# Mutating a minibinder against Desulfurivibrio PilZ

The target is the type IV pilus assembly protein PilZ from Desulfurivibrio, possibly just one domain of it. The site consists of a strand near its N-terminus, a neighbouring sheet surface and the surrounding loops.

Target sequence: MAAEKERAVKRRNIIFQLPVYDEESGELLGHLVDITASGLRLVSAKPIPAERLFKLRMELPEDYFVPRDLRLKARSRWTRPDVNPELSTTGFTLEEMTGEAEDVVARLVSLHAFND

Starting binder, 94 residues: SIELTKRIVEELDDGTIIITDHIKVPKGADEKLVERVLREADEKILREYGLTNVKLKFKFKETKEEAKSNAVPKEFLLYYKTAFRRVVERYLLR

The predicted pose of the binder on its target:
């Protein structure tokens, strides 16, 4: 057998799949697509109605955050079919942000930008 | 339940792409079955895009839950396939 050689990594991206729950019902609402200081997008198996206020609980990357979840108030703005038609994508605006929540979102944005 | 926690996409200097999925599974889950189901789904997507330079790796970690079934839940698989397709389109085709 030929000896195996290690090859250099030219480029590396780390992509997190973060579940997001409806805090009030405890049900999985969907997964984070992206997040900014002012809004976020989710992909979901069930359509999310537009123009509703949600209390979200997002589970954060395990090795990067303490505490491991983030609670946000977010208003759905639009919902459209995902590329996979069995799913929907929903855009939200963030409301009533605390300084603590803003700091966590800023760190999530930093991790996401690094992955680009 | 089954959860994809992170995905690492590495491009090597020879053009090989390695995608490593980190997956949490309940105690007693059939990890080989889970890997086979997920690998088959990913390979089907790669064939749709004509990609032949991609190697798939899976790393498993147990949760505190106990497995209630050997099957991969349909909703998990739906999210999983959609996320993989998004990775292909964003990171592998540019």
């Amino acid at each position: 057998m030929a000896a195996e050689k290690e090859r250099a990594v030219k480029r590396r991206n780390i992509i997190f799949q973060l579940p997001v729950y409806d805090e009030e019902s405890g049900e999985l609402l969907g997964h984070l697509v992206d997040i900014t200081a002012s809004g976020l997008r989710l992909v979901s198996a069930k359509p999310i109605p537009a123009e509703r206020l949600f209390k979200l609980r997002m589970e954060l990357p395990e090795d990067y955050f303490v505490p491991r979840d983030l609670r946000l108030k977010a208003r759905s703005r639009w919902t459209r079919p995902d590329v996979n038609p069995e799913l929907s994508t929903t855009g939200f605006t963030l409301e009533e942000m605390t300084g603590e929540a803003e700091d966590v979102v800023a760190r999530l944005v930093s991790l996401h930008a690094f992955n680009d | 339940s089954i959860e994809l926690t992170k995905r690492i996409v590495e491009e090597l200097d020879d053009g090989t792409i390695i995608i490593t999925d980190h997956i949490k599974v309940p105690k007693g889950a059939d990890e080989k079955l889970v890997e086979r189901v997920l690998r088959e789904a990913d390979e089907k997507i790669l064939r749709e895009y004509g990609l032949t330079n991609v190697k798939l790796k899976f790393k498993f970690k147990e949760t505190k839950e106990e497995a209630k079934s050997n099957a991969v839940p349909k909703e998990f698989l739906l999210y999983y396939k959609t996320a993989f397709r998004r990775v292909v389109e964003r990171y592998l085709l540019r």

The binder's first strand pairs with that target strand through backbone hydrogen bonds, while its second helix lies against the sheet. All structures and binding effects here are computed, not measured. Each step mutates the current lead, meaning the best design so far. Residues belong to the binder unless marked as the target's.

## Step 1: D14N+L78R

D14, in the loop after the first strand, forms a salt bridge with target R7. L78, on the second helix, rests against target E86 and L87.

Computed binding goes down, and the starting design stays. N14 finds no lasting partner, and T16 loses its hydrogen bond to target R7. R78 pairs with target E86 but leaves L87. The new salt bridge apparently cannot repay these losses, though either mutation could be responsible.

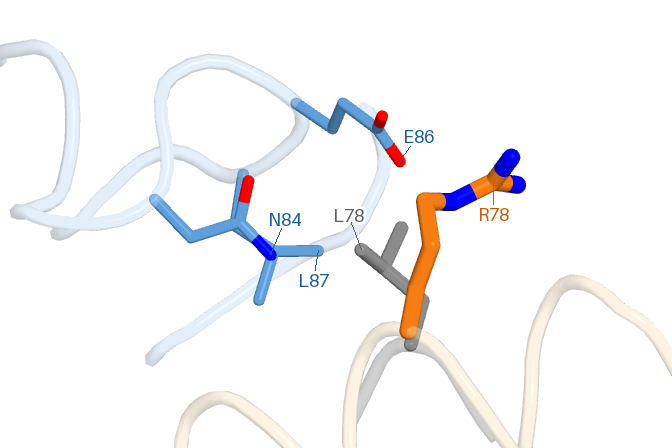
L78R beside target N84, E86 and L87, with the old side chain gray, the new one orange and target residues blue. Only one of the repeated predictions is pictured each time, with dashes for its possible hydrogen bonds; some don't hold up in repeat predictions, and the text doesn't count them.

## Step 2: E10D+L78G

E10, on the first strand, lies against target V9 and R12 and forms a salt bridge with the latter. L78 covers target E86 and L87.

The pair lowers computed binding and is dropped. D10 keeps the salt bridge but no longer packs against target R12. G78 makes a backbone hydrogen bond to target N84, while Y79 loses target S44 and A45. Thinner packing at both sites is a plausible cause.

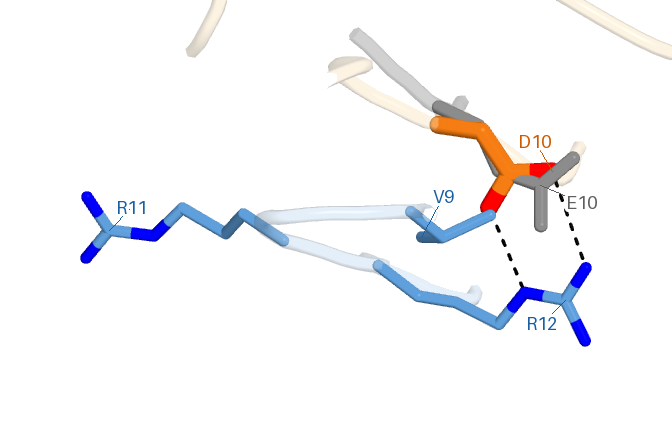
E10D with target V9, R11 and R12.

## Step 3: L12Q

L12 ends the first strand, leaning on target R7 and V9.

Computed binding hardly moves, so leucine stays. Q12 only grazes the target, suggesting that the leucine's packing contributes little.

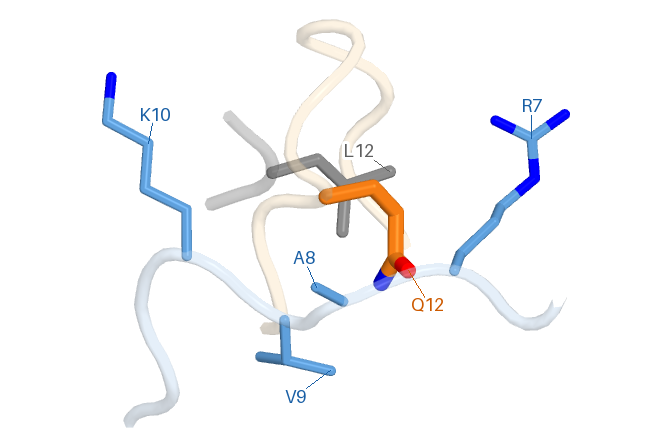
L12Q near target R7, A8, V9 and K10.

## Step 4: K6Y+R7Q

In the first strand, K6 touches target F16, and R7 pairs its backbone with target I15.

Computed binding goes up, making this the current lead. Y6 nestles among target F16, P61, D63 and Y64 and hydrogen-bonds to D63. Q7 keeps the backbone pairing and adds a hydrogen bond to target Q17. Tyrosine seems well suited to an aromatic patch with an acidic rim, but the two mutations' contributions cannot be separated.

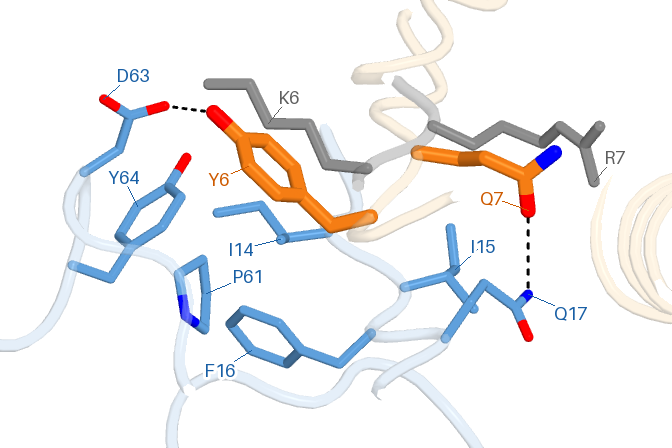
K6Y+R7Q with target I15, F16, Q17, P61, D63 and Y64.

## Step 5: T82Y

T82, on the second helix, contacts target L87.

Computed binding is essentially unchanged, and the current lead stands. Y82 extends to target V43 and D82, but Y6 loses some packing and K61 loses its salt bridge to target D63. Gains and losses may cancel.

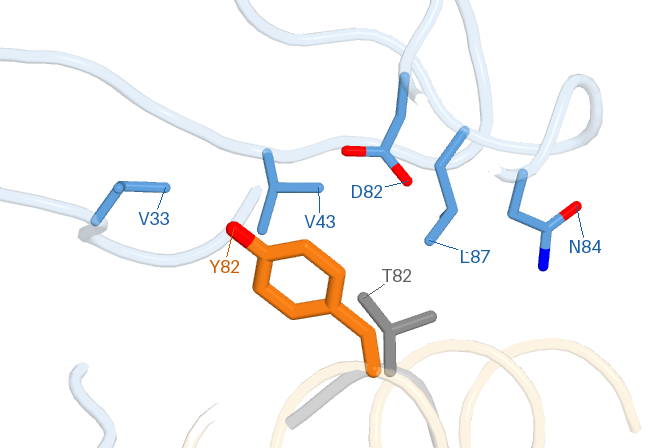
T82Y among target V33, V43, D82, N84 and L87.

## Step 6: T82Y+A83L

T82 sits against target L87, while its neighbour A83 scarcely reaches target Q17.

Computed binding rises, and both mutations are carried forward. Y82 contacts target V43 and L87, L83 lies against target Q17 and H31, and R86 gains a hydrogen bond to the backbone of target V33. Since T82Y alone is neutral, the leucine appears to make the difference, probably by filling space that alanine leaves open. Whether it needs the tyrosine beside it is untested.

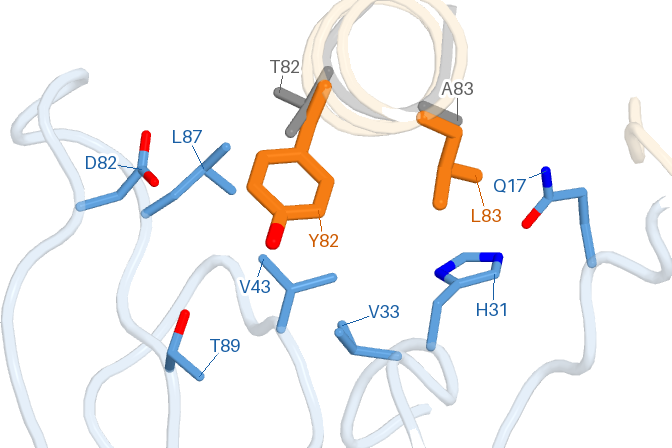
T82Y+A83L facing target Q17, H31, V43 and L87.

## Step 7: E3Y+D14Y

E3, early in the first strand, sits near the similarly charged target E59. D14 pairs with target R7.

Computed binding falls sharply, and neither mutation is kept. The binder can no longer be placed reliably, so there are no new contacts to interpret. Removing the D14 salt bridge may contribute, as in step 1.

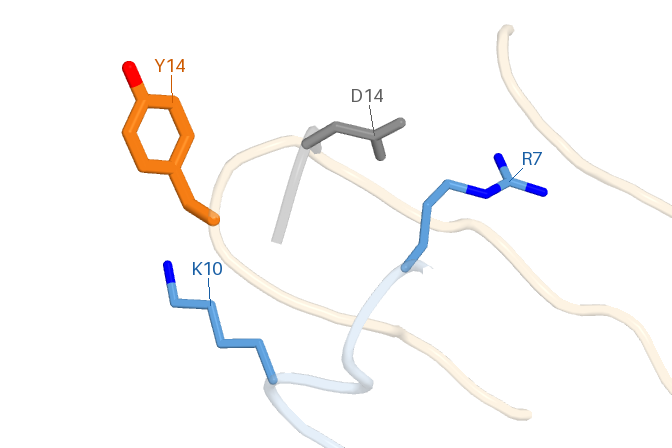
D14Y near target R7 and K10, with the variant superimposed on the earlier pose.

## Step 8: L38A

L38 lies on the first helix and has no persistent contact with the target.

Computed binding goes up, and A38 joins the current lead. It makes no steady contact either. Elsewhere, E3 gains a hydrogen bond to target H31, T5 meets target P19 and Y6 regains target P61. The smaller side chain might let the binder settle differently, but local contacts do not explain the gain.

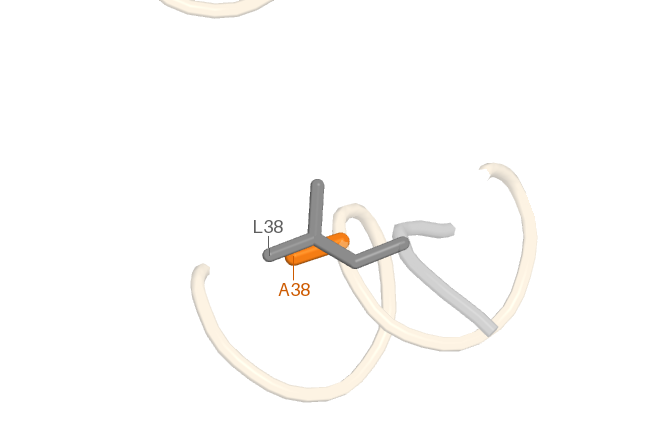
L38A, with no target residue close enough to draw.

## Step 9: L12A+L78D

L12 touches target R7 and V9, and L78 touches target E86 and L87.

A large drop in computed binding rules the pair out. A12 retains only target R7, while D78 gives up the leucine's packing and puts a negative charge beside target E86. Given that position 12 tolerates glutamine, the aspartate is the likelier cause, though it is not tested alone.

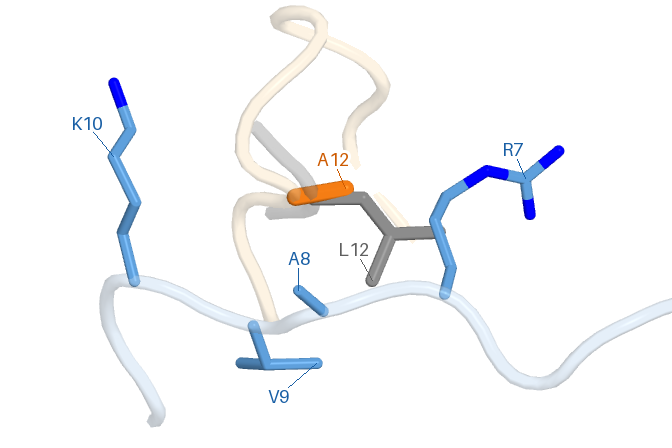
L12A beside target R7, A8, V9 and K10.

## Step 10: Q7D

Q7 pairs its backbone with target I15 and hydrogen-bonds to target Q17.

Computed binding holds level, and glutamine remains. D7 makes both of the same bonds, which probably explains why the shorter, charged side chain is tolerated.

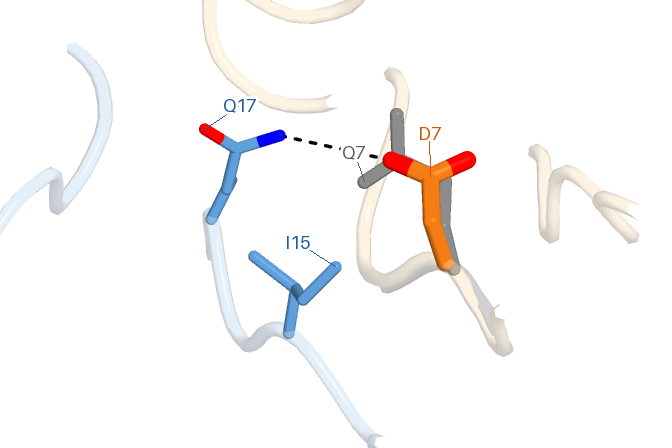
Q7D with target I15 and Q17.

## Step 11: L83D+R86D

On the second helix, L83 lies against target Q17 and H31. R86 hydrogen-bonds to target Q17 and to the backbone of target V33, which it also rests against.

Computed binding goes down, so both are discarded. D83 still touches target Q17 and hydrogen-bonds to target H31, but D86 has no stable partner. Two short carboxylates seem poor substitutes for leucine's nonpolar bulk and arginine's long, hydrogen-donating side chain.

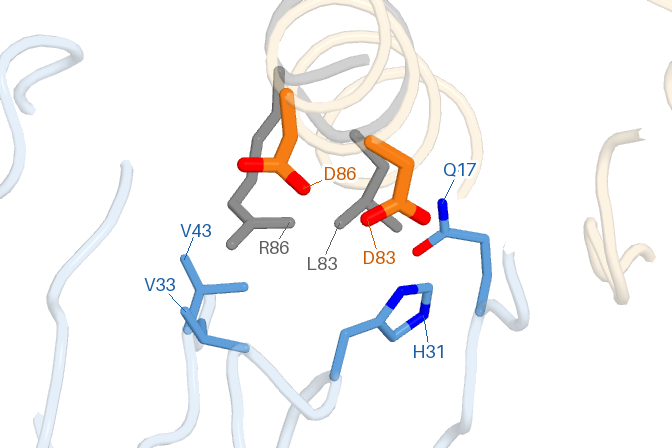
L83D+R86D opposite target Q17, H31, V33 and V43.

## Step 12: E10I+D14E

E10 and D14 each lie along an arginine and form a salt bridge with it, target R12 and R7 respectively. E10 also touches target V9.

Computed binding drops steeply, leaving the current lead in place. The binder shifts: I10 has no lasting contact, E14 instead pairs its backbone with target V9, and T5 loses its backbone bond to target Q17. The two salt bridges may help keep the paired strands aligned.

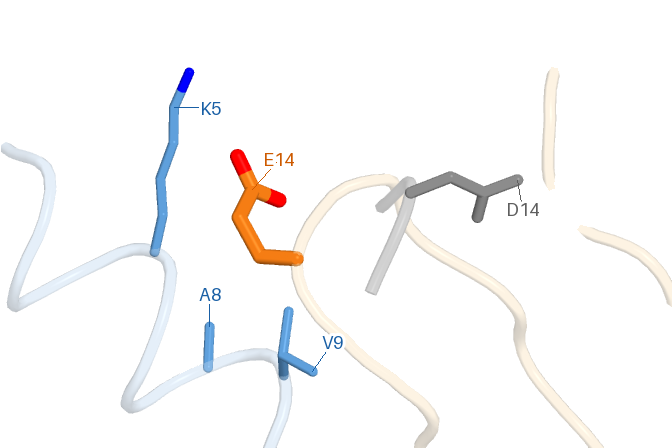
D14E near target K5, A8 and V9, with the old binder superimposed on the new pose.

## Step 13: Y82R+Y91F

Y82 contacts target V43, D82 and L87. Y91, further along the helix, rests on target I15.

There is little change in computed binding, and both tyrosines stay. R82 trades target V43 for a salt bridge with target D82, while F91 keeps target I15 and adds target N13 and H112. Charge pairing may offset lost packing, and the Y91 hydroxyl looks dispensable.

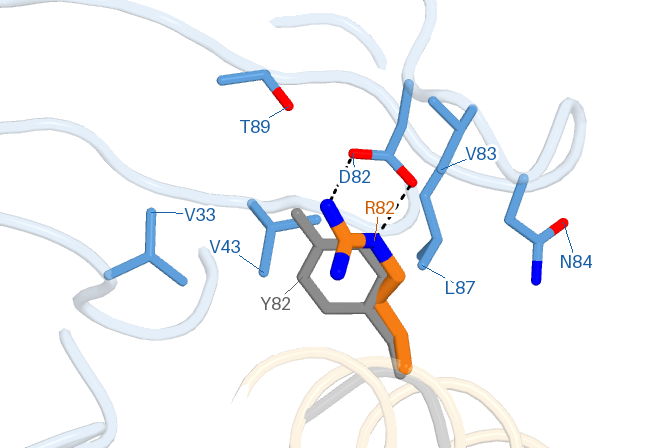
Y82R among target V33, V43, D82 and L87.

## Step 14: Q7I+V87N

Q7 bonds to target I15 and Q17, both of which V87 only brushes from the second helix.

Computed binding stays about the same, so the pair is not adopted. I7 preserves the backbone bond and packs against target I15, while N87 touches that residue and hydrogen-bonds to target Q17. The two positions may simply exchange polar and nonpolar roles.

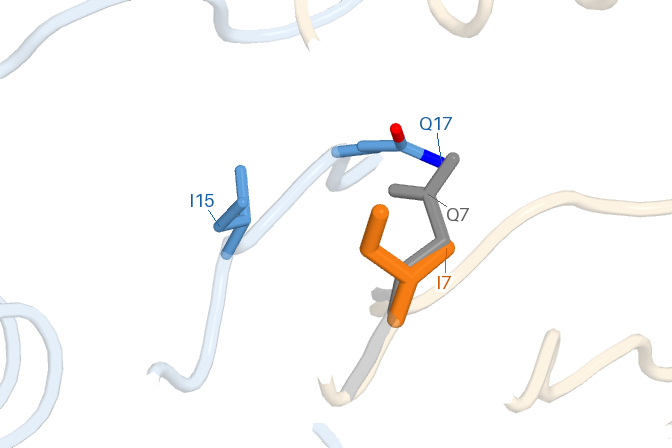
Q7I beside target I15 and Q17.

## Step 15: E10Y

E10 lies across target V9 and R12, its carboxylate paired with the arginine.

This mutation sends computed binding far down and is rejected. No dependable pose emerges. As the only change, it shows that the prediction is sensitive to position 10, probably through the lost charge, the added bulk or both.

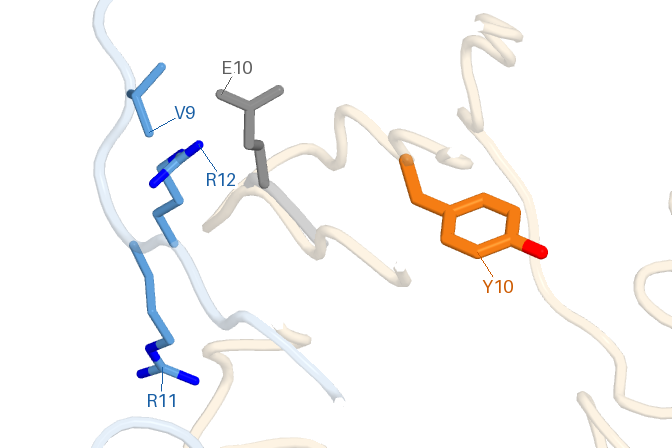
E10Y near target V9, R11 and R12, with the variant superimposed on the earlier pose.

## Step 16: E3S

In the current lead, E3 touches target P19 and hydrogen-bonds to target H31.

Computed binding is much as before, and glutamate is retained. S3 keeps the contact with target P19 without the hydrogen bond, suggesting that this bond matters little.

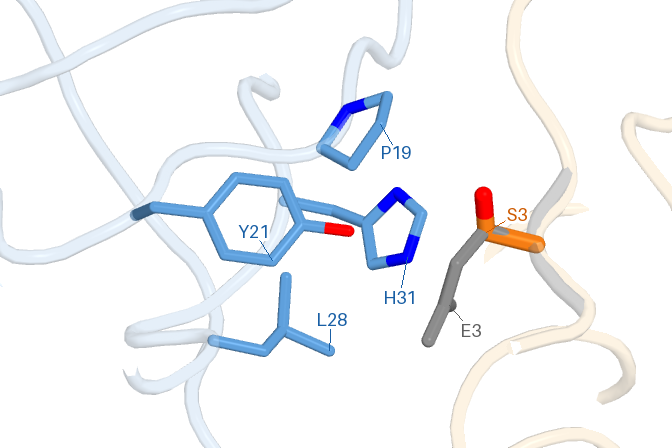
E3S with target P19, Y21, L28 and H31.

## What this target wants from a binder

The best design comes from step 8 and carries K6Y+R7Q+L38A+T82Y+A83L. Its computed binding is far above that of the starting design, and its interface is predicted with confidence.

Final sequence: SIELTYQIVEELDDGTIIITDHIKVPKGADEKLVERVAREADEKILREYGLTNVKLKFKFKETKEEAKSNAVPKEFLLYYKYLFRRVVERYLLR

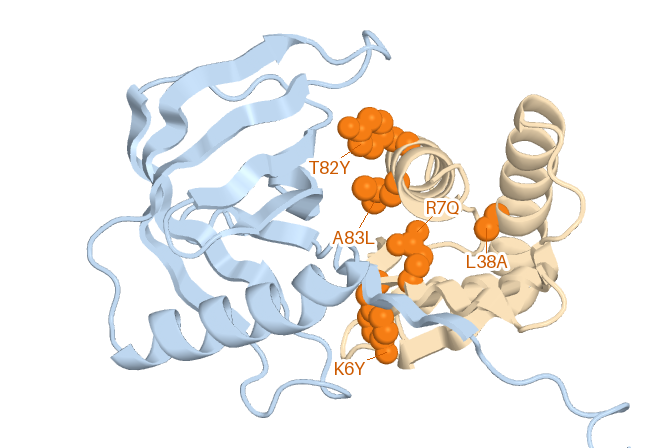
The final complex, with the target pale blue, the binder pale orange and side chains that differ from the start as orange spheres.

The predictions favor a binder strand whose backbone pairs along target K10 to Q17, with acidic residues facing the target's arginines: E10 against target R12, and D14 against target R7. Every variant altering either acid lowers computed binding, even those preserving its charge, although only E10 is tested alone. At position 6 they favor tyrosine, introduced together with Q7, against the patch around target F16 and Y64.

On the second helix, they favor leucines at 78 and 83, a large side chain at 82 and arginine at 86, though this evidence comes mostly from paired mutations. Y79 makes broad contact around target H31, V43 and A45 but is never varied. Away from the interface, alanine is preferred to leucine at 38, for unclear reasons.

Positions 3, 7, 12, 82, 87 and 91 each tolerate some substitution. The predictions argue against bulky neutral residues at 10 and 14, against giving up the leucine packing at 78, and against aspartates on the helix face that meets the target, especially beside target E86.